# Side-chain requirements of a minibinder against PuuR

The site considered here on PuuR, a bacterial helix-turn-helix transcriptional regulator with a cupin domain, posed a problem of mixed chemistry. Nonpolar side chains on its helices lay beside charged groups and serine-bearing loops. A binder had to cover greasy surface without leaving the neighbouring polar groups stripped of water and unpaired.

Target sequence: MKIGERLKRLRMINSLTQEELANRADLTKGYISQLENDATSPSIATLKDILDVFGVSMQEFFSDPIGEDVVYGKDARVQPSADDAAVMVELLVPGAQNREMDPALVTLAPGEEMDEQNFHEGEEFGFVLLGRIQLRLDDKVYTLKKDECFYFTSDKRHTVKNIGKGPAKILWVVTPPTFDY

Starting minibinder, 64 residues: REYQAFDMPSKNERGEDVVYTYLAERVEGDRWALTAPVSGKPVLFNFVQDDSGELHFESFERLR

Structure prediction before any mutation:
């Protein structure tokens, strides 16, 4: 396994941008990007400095596979948006660089709408676990309730709104991994 | 055989900072390798040596 892949997973699990990690480790954003893409390799001292930002020892970094678990519990989830009780996105399999899909749990307070997402290459699937939602794909609008699902190719602008009186919850899976940190 | 010391900064069981020293073996040219236990399991580390003589992590493999 390459070092860059594990560093990227560790950064994502800790909810840091490349720039934030670089600043804390006294490195540049460009160098972090090169490390994560395996365009360069870190020295032992540099790797230690990066891991110190996360409070992770070199032993811990090499002992357990990051993002190679089969089972992910509630404690493993990562929430990329800070303190947004109205729209909550929880990444269920954080830091899975070698994976094809990125599953999330989206919770919307009544009347709340996600920010509109720009199109990208890929596919998206959602399953309504709770409540009622409105899905907008470009000019088309669809209503879904509990136990219904949606699927679309991500070449469309899209958004979701909770149109129910209680919370709405959606299991949302995208390919390739595109949920932003 | 040609060896180079590799110091791995770590934490002991009490959470104290320690340094474990291992010997990396030259495989070919500027490439060096080391198999060391990490939490009781063997890990193969591959390194590339830069012009200053410093080892850089290239890859690793858990051997189980």
């Amino acid at each position: 396994m390459k070092i860059g892949e594990r560093l990227k997973r560790l950064r994502m699990i800790n909810s840091l941008t490349q720039e934030e990690l670089a600043n804390r480790a006294d490195l540049t954003k460009g160098y972090i990007s090169q490390l994560e893409n395996d365009a360069t390799s870190p020295s032992i001292a540099t790797l230690k400095d990066i891991l110190d930002v996360f409070g992770v020892s070199m032993q811990e970094f090499f002992s357990d596979p990051i993002g190679e678990d089969v089972v992910y519990g509630k404690d493993a989830r990562v929430q990329p948006s800070a303190d947004d009780a109205a729209v909550m996105v929880e990444l269920l399999v954080p830091g899975a660089q070698n994976r094809e899909m990125d599953p999330a749990l989206v919770t919307l307070a009544p009347g709340e709408e996600m920010d509109e997402q720009n199109f990208h290459e890929g596919e998206e699937f959602g399953f309504v676990l709770l409540g009622r939602i409105q899905l907008r794909l470009d000019d088309k609008v669809y209503t879904l309730k509990k136990d219904e699902c949606f699927y679309f190719t991500s070449d469309k602008r899209h958004t979701v709104k909770n149109i129910g009186k209680g919370p709405a919850k959606i299991l949302w899976v995208v390919t390739p991994p595109t949920f932003d940190y | 055989r040609e060896y180079q010391a590799f110091d791995m900064p770590s934490k002991n069981e009490r959470g104290e900072d320690v340094v474990y020293t291992y010997l990396a073996e030259r495989v070919e040219g500027d490439r060096w390798a080391l198999t060391a236990p990490v939490s009781g399991k063997p890990v193969l580390f591959n390194f590339v040596q830069d012009d200053s003589g410093e080892l850089h992590f290239e890859s690793f493999e858990r051997l189980r």

Both the complex structures and the effects on binding were computed, and neither was measured. Each candidate was made from the incumbent, the best design up to that point, and compared with it. All edits were to the binder.

## 1. F60Y

F60Y, which added a hydroxyl to a ring on strand 5, left predicted affinity about the same. Neither the start nor this candidate could be placed reliably on the target, so no contacts could be assigned. The start remained the incumbent.

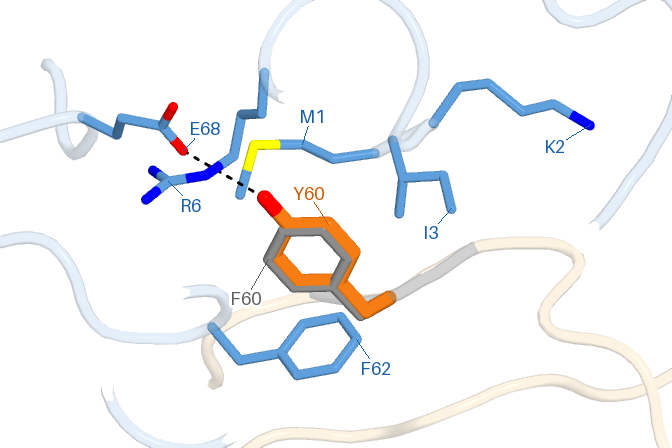
F60Y (old side chain gray, new orange) with target M1, I3, R6 and F62 (blue), the old binder laid onto the new pose. Only one of the repeated predictions is pictured each time, with dashes for its possible hydrogen bonds; some don't hold up in repeat predictions, and the text doesn't count them.

## 2. F57R

The calculation disfavored F57R, also on strand 5, and it was dropped. The binding mode stayed uncertain, although exchanging a ring for a charged chain plausibly removed useful nonpolar surface.

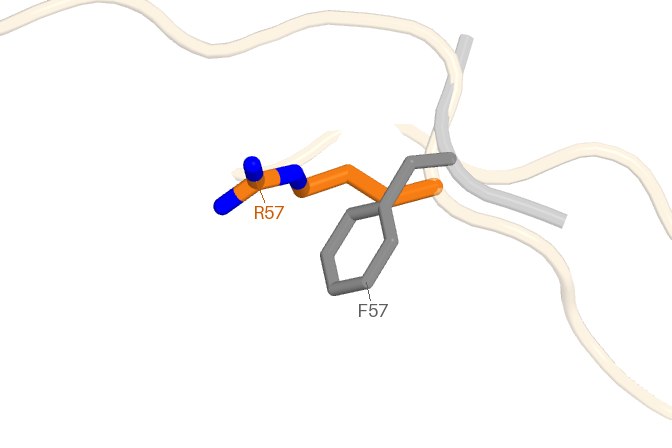
F57R, with the old binder laid onto the new pose and no target residue near enough to draw.

## 3. F6Y

On strand 1, F6Y had no appreciable predicted effect and was not kept. The ring became more polar, but neither version gave a dependable complex to interpret.

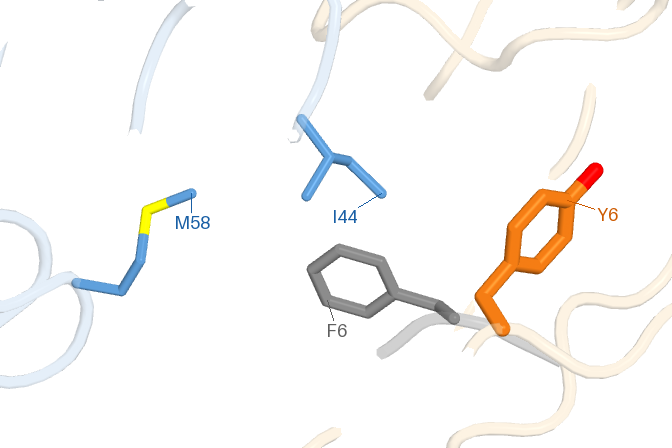
F6Y beside target I44 and M58.

## 4. F45M

Predicted affinity decreased with F45M on strand 4, so F45 stayed. Docking was again unresolved; flexible methionine may have been a poor substitute for a broad, rigid ring.

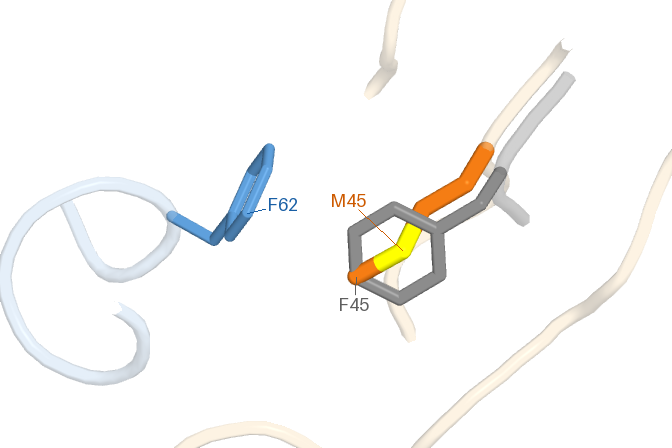
F45M beside target F62.

## 5. F60S

F60S was expected to hurt binding and was discarded. No trustworthy contacts were available, but the contrast with tyrosine suggested that position 60 tolerated a hydroxyl better than the loss of its ring.

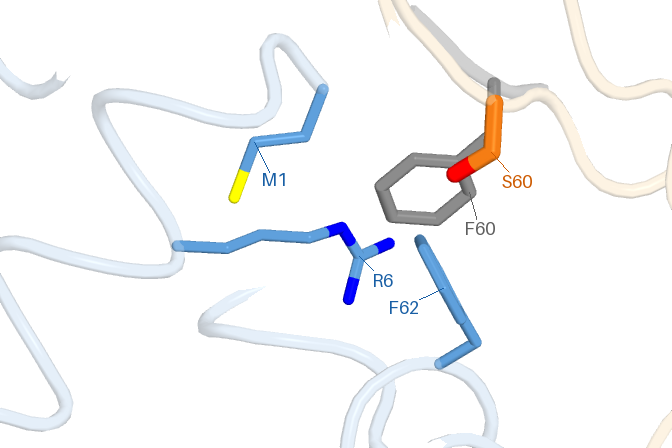
F60S with target M1, R6 and F62, the old binder superposed on the new pose.

## 6. K11T

The calculation was indifferent to K11T. Shortening this strand 1 side chain and removing its charge left the binder's placement unsettled, and the start stood.

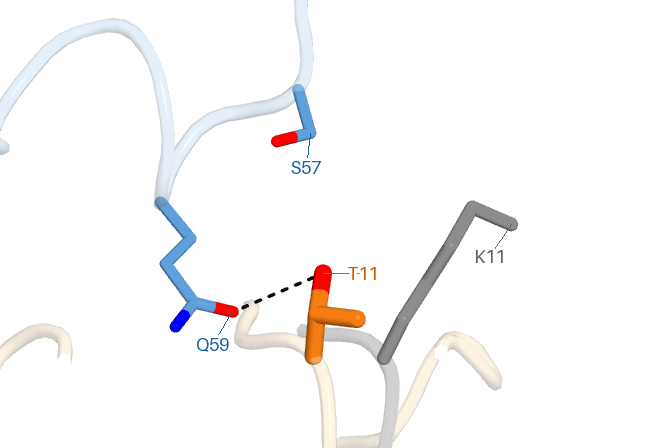
K11T with target S57 and Q59, the old binder superposed on the new pose.

## 7. R62Y

With R62Y on strand 5, predicted affinity increased greatly, and the candidate became the incumbent. The binder now adopted a defined position. Its Y62 packed against target M1, F62, S63 and D64, and hydrogen-bonded to target R6 and the backbone of target F62 and S63. Tyrosine probably suited this spot by offering both a packing face and a hydroxyl, whereas arginine might have been repelled by target R6.

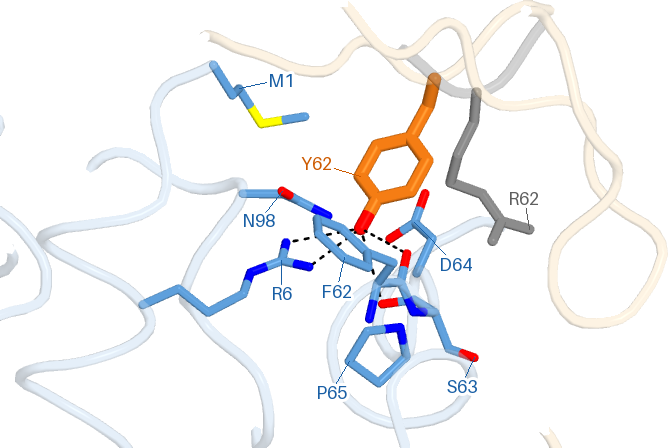
R62Y among target M1, R6, F62, S63 and D64.

## 8. H56L + F57L

The predicted effect of H56L + F57L was positive, and both strand 5 edits were carried forward. Binder L56 lay against target S41, P42 and S43, as histidine had, but gave up hydrogen bonds to the backbone of both serines. Binder L57 kept its main-chain hydrogen bonds to target S41 and P42 and its packing with target I44 and F62, while losing target L47 and M58.

Elsewhere, binder M8 and P9 gained contact with target I44, and binder E54 with target S43. Binder P9 left target M58, and binder L55 lost a backbone hydrogen bond with target I44. The leucines may have let the sheet settle more favorably, but neither could be credited alone.

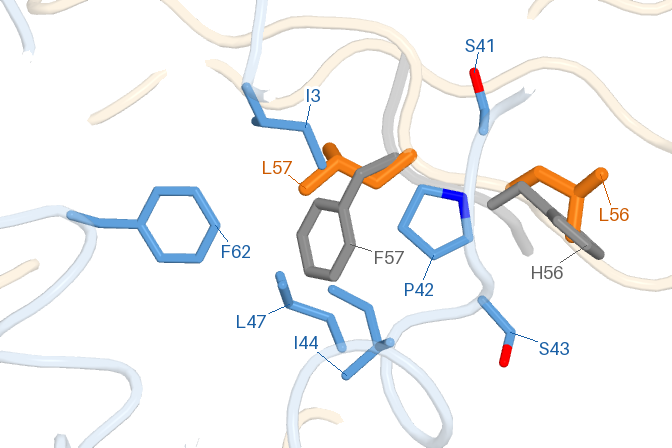
H56L + F57L with target S41, P42, S43, I44, L47 and F62.

## 9. L57Y + Y62T

L57Y + Y62T was strongly disfavored by the calculation and was rejected. Binder Y57 retained the main-chain bonds and added packing with target I3, P42, L47 and M58. Binder T62, however, only grazed target D64, losing the tyrosine's packing and hydrogen bonds, and binder M8 and F47 separated from target I44. Given candidate 7, removing Y62 was the likelier cause, although Y57 may have contributed.

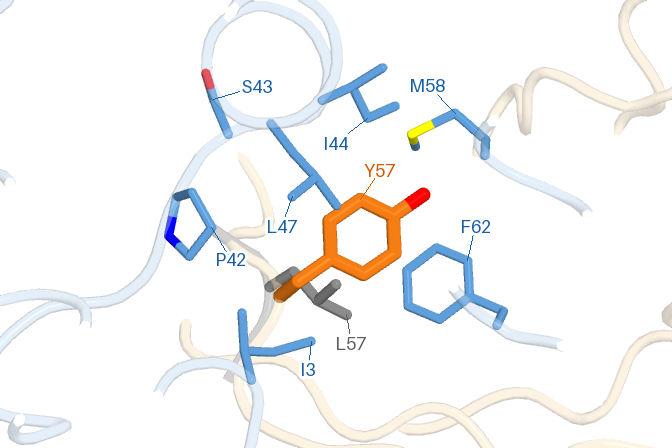
L57Y among target I3, P42, I44, L47, M58 and F62.

## 10. E58L + F60D

Predicted affinity decreased sharply for E58L + F60D, and neither edit was kept. In the incumbent, E58 formed a salt bridge with target K2, while F60 shared a backbone hydrogen bond with target M1 and rested against target M1, I3, R6 and F62. The candidate had no reliable binding mode. Breaking the ion pair, putting a carboxylate in a largely nonpolar spot, or both could have been responsible.

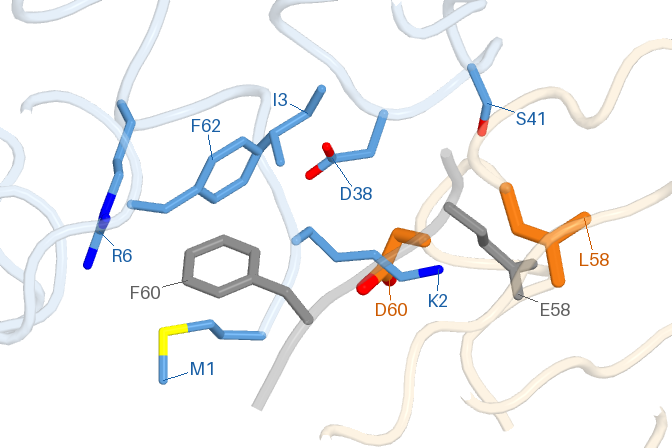
E58L + F60D laid onto the earlier design's pose, with target M1, K2, I3, R6 and F62.

## 11. L57S

L57S had a large negative predicted effect, so leucine stayed. Serine touched target I3 and kept the backbone bond to target P42, but lost the bond to target S41 and the packing with target I44 and F62. Binder F47, E54 and Y62 also lost contacts. A substantial nonpolar side chain here apparently helped seat the surrounding interface.

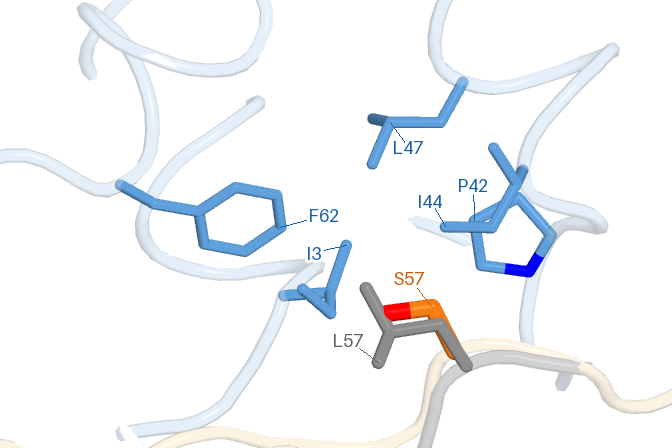
L57S with target I3, P42, I44, L47 and F62.

## 12. Y20F

Y20F, on strand 2, was predicted to be roughly neutral and was not adopted. Neither ring made lasting contact with the target, and the loss of contact between binder Y62 and target P65 carried no evident cost.

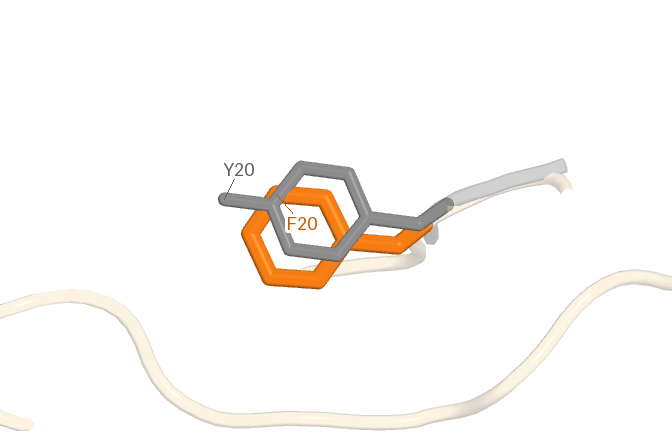
Y20F, with no target residue near enough to draw.

## 13. F45A

F45A was expected to hurt binding severely and was discarded. Binder F45 had pressed against target F62, which alanine no longer reached, and the salt bridge from binder R64 to target D64 also disappeared. New contacts, including binder V43 with target F62, did not compensate. Together with F45M, this suggested a need for aromatic bulk.

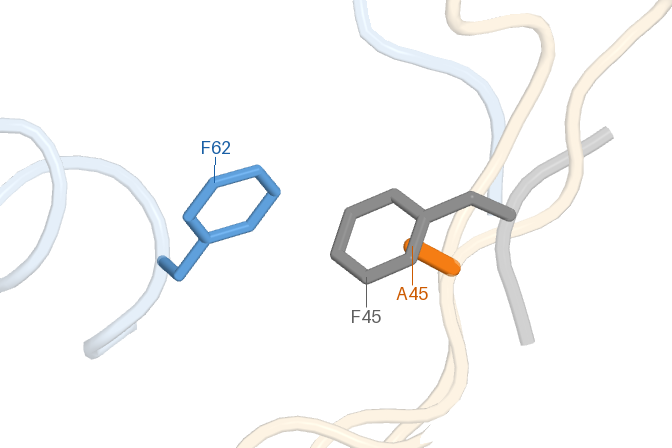
F45A beside target F62.

## 14. L23Q

Predicted affinity hardly moved with L23Q, and the incumbent stood. Neither side chain at this strand 2 position engaged the target consistently, which probably explained the tolerance.

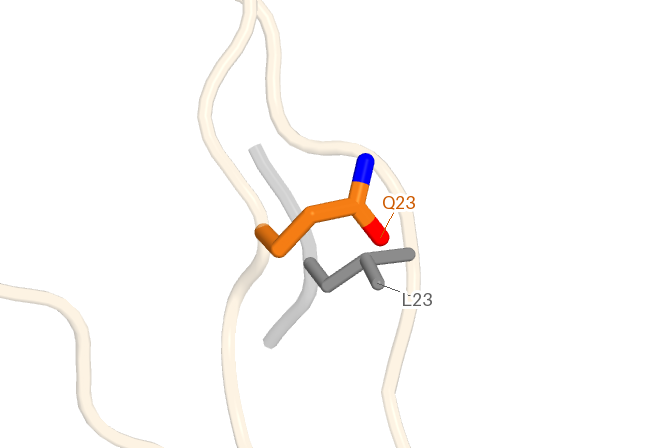
L23Q, with no target residue within drawing range.

## 15. L57I

The calculation neither favored nor disfavored L57I, and leucine was retained. Isoleucine preserved the main-chain bonds and the packing with target I44, exchanging target F62 for I3, while binder F47 lost target I44. Unlike serine or arginine, either branched hydrocarbon seemed adequate here.

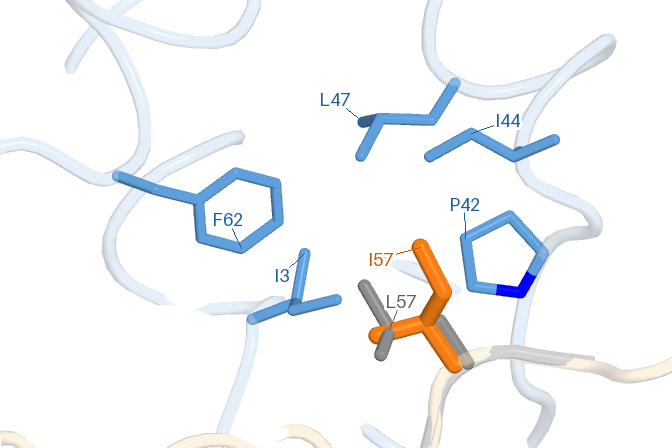
L57I with target I3, P42, I44, L47 and F62.

## 16. S39N

The loop edit S39N made little predicted difference and was set aside. A hydrogen bond to target Q59 gave way to one with target S63, plausibly an even trade.

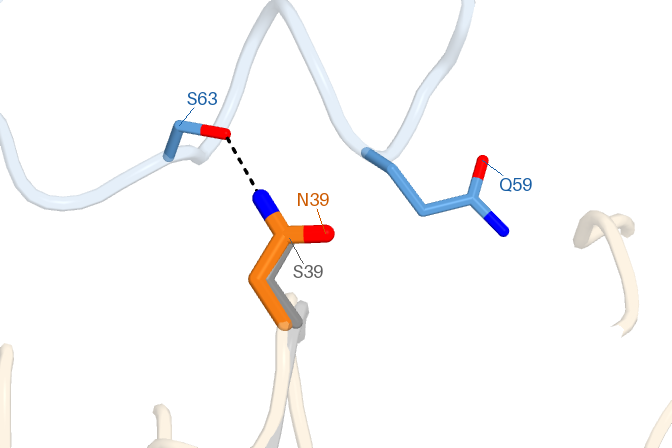
S39N with target Q59 and S63.

## 17. K41Q

K41Q, on strand 4, left predicted affinity essentially level and was not carried forward. Lysine had hydrogen-bonded to the backbone of target I66, whereas glutamine found no regular partner, so that bond was probably worth little.

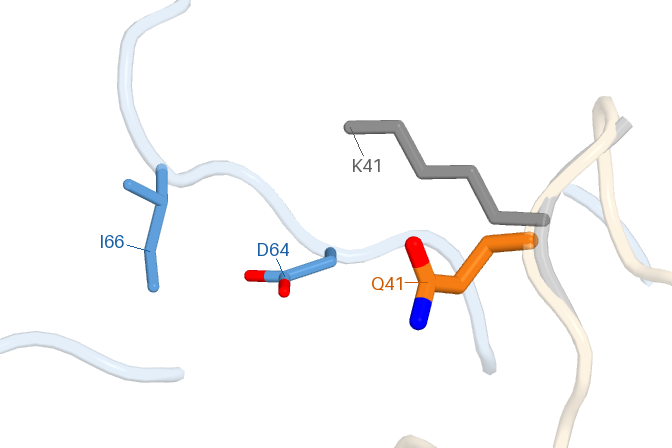
K41Q near target D64 and I66.

## 18. F6V

F6V was favored by the calculation and joined the incumbent. Phenylalanine had packed against target I44, which valine only brushed. Binder P9 also lost target I44, and binder Y62 lost target P65. These contact losses did not explain the gain.

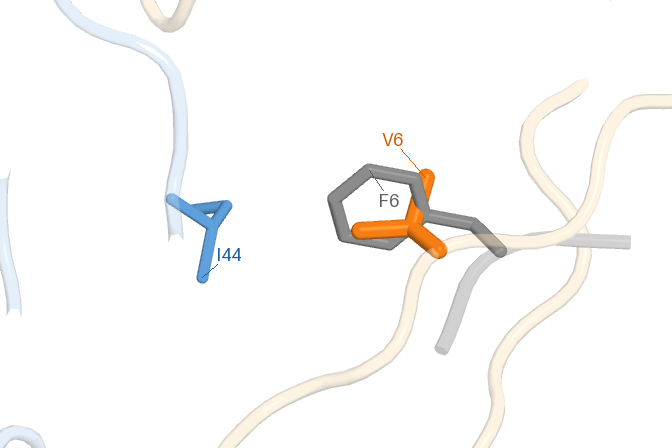
F6V beside target I44.

## The final design and the target's preferences

Candidate 18 was the best overall, carrying F6V + H56L + F57L + R62Y, with predicted affinity far above that of the start and a confidently modelled interface.

Final sequence: REYQAVDMPSKNERGEDVVYTYLAERVEGDRWALTAPVSGKPVLFNFVQDDSGELLLESFEYLR

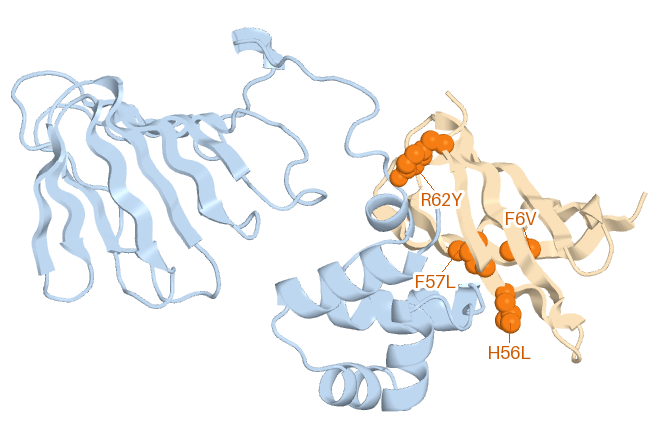
The final complex, with the target pale blue, the binder pale orange and side chains differing from the start as orange spheres.

The predictions favored an interface carried mainly by binder strand 5, whose backbone hydrogen-bonded to target M1, S41 and P42. The clearest preference was for tyrosine at binder position 62, combining ring packing with hydrogen bonds to target R6 and nearby backbone. Binder position 57 suited leucine or isoleucine against target I44, position 60 appeared to prefer an aromatic ring, and position 45 favored phenylalanine against target F62. Binder L56 was favored only as part of a pair, and V6 for reasons that remained unclear.

Around this core, binder M8, P9, V38 and F47 added packing, S10 and the K11 backbone hydrogen-bonded to target Q59, and binder E58 and R64 paired with target K2 and D64, respectively. The individual worth of these contacts was not established. The calculation disfavored serine or arginine at binder position 57 and the loss of the rings at 45, 60 and probably 62, while the edits tried at 11, 20, 23, 39 and 41 offered no predicted advantage.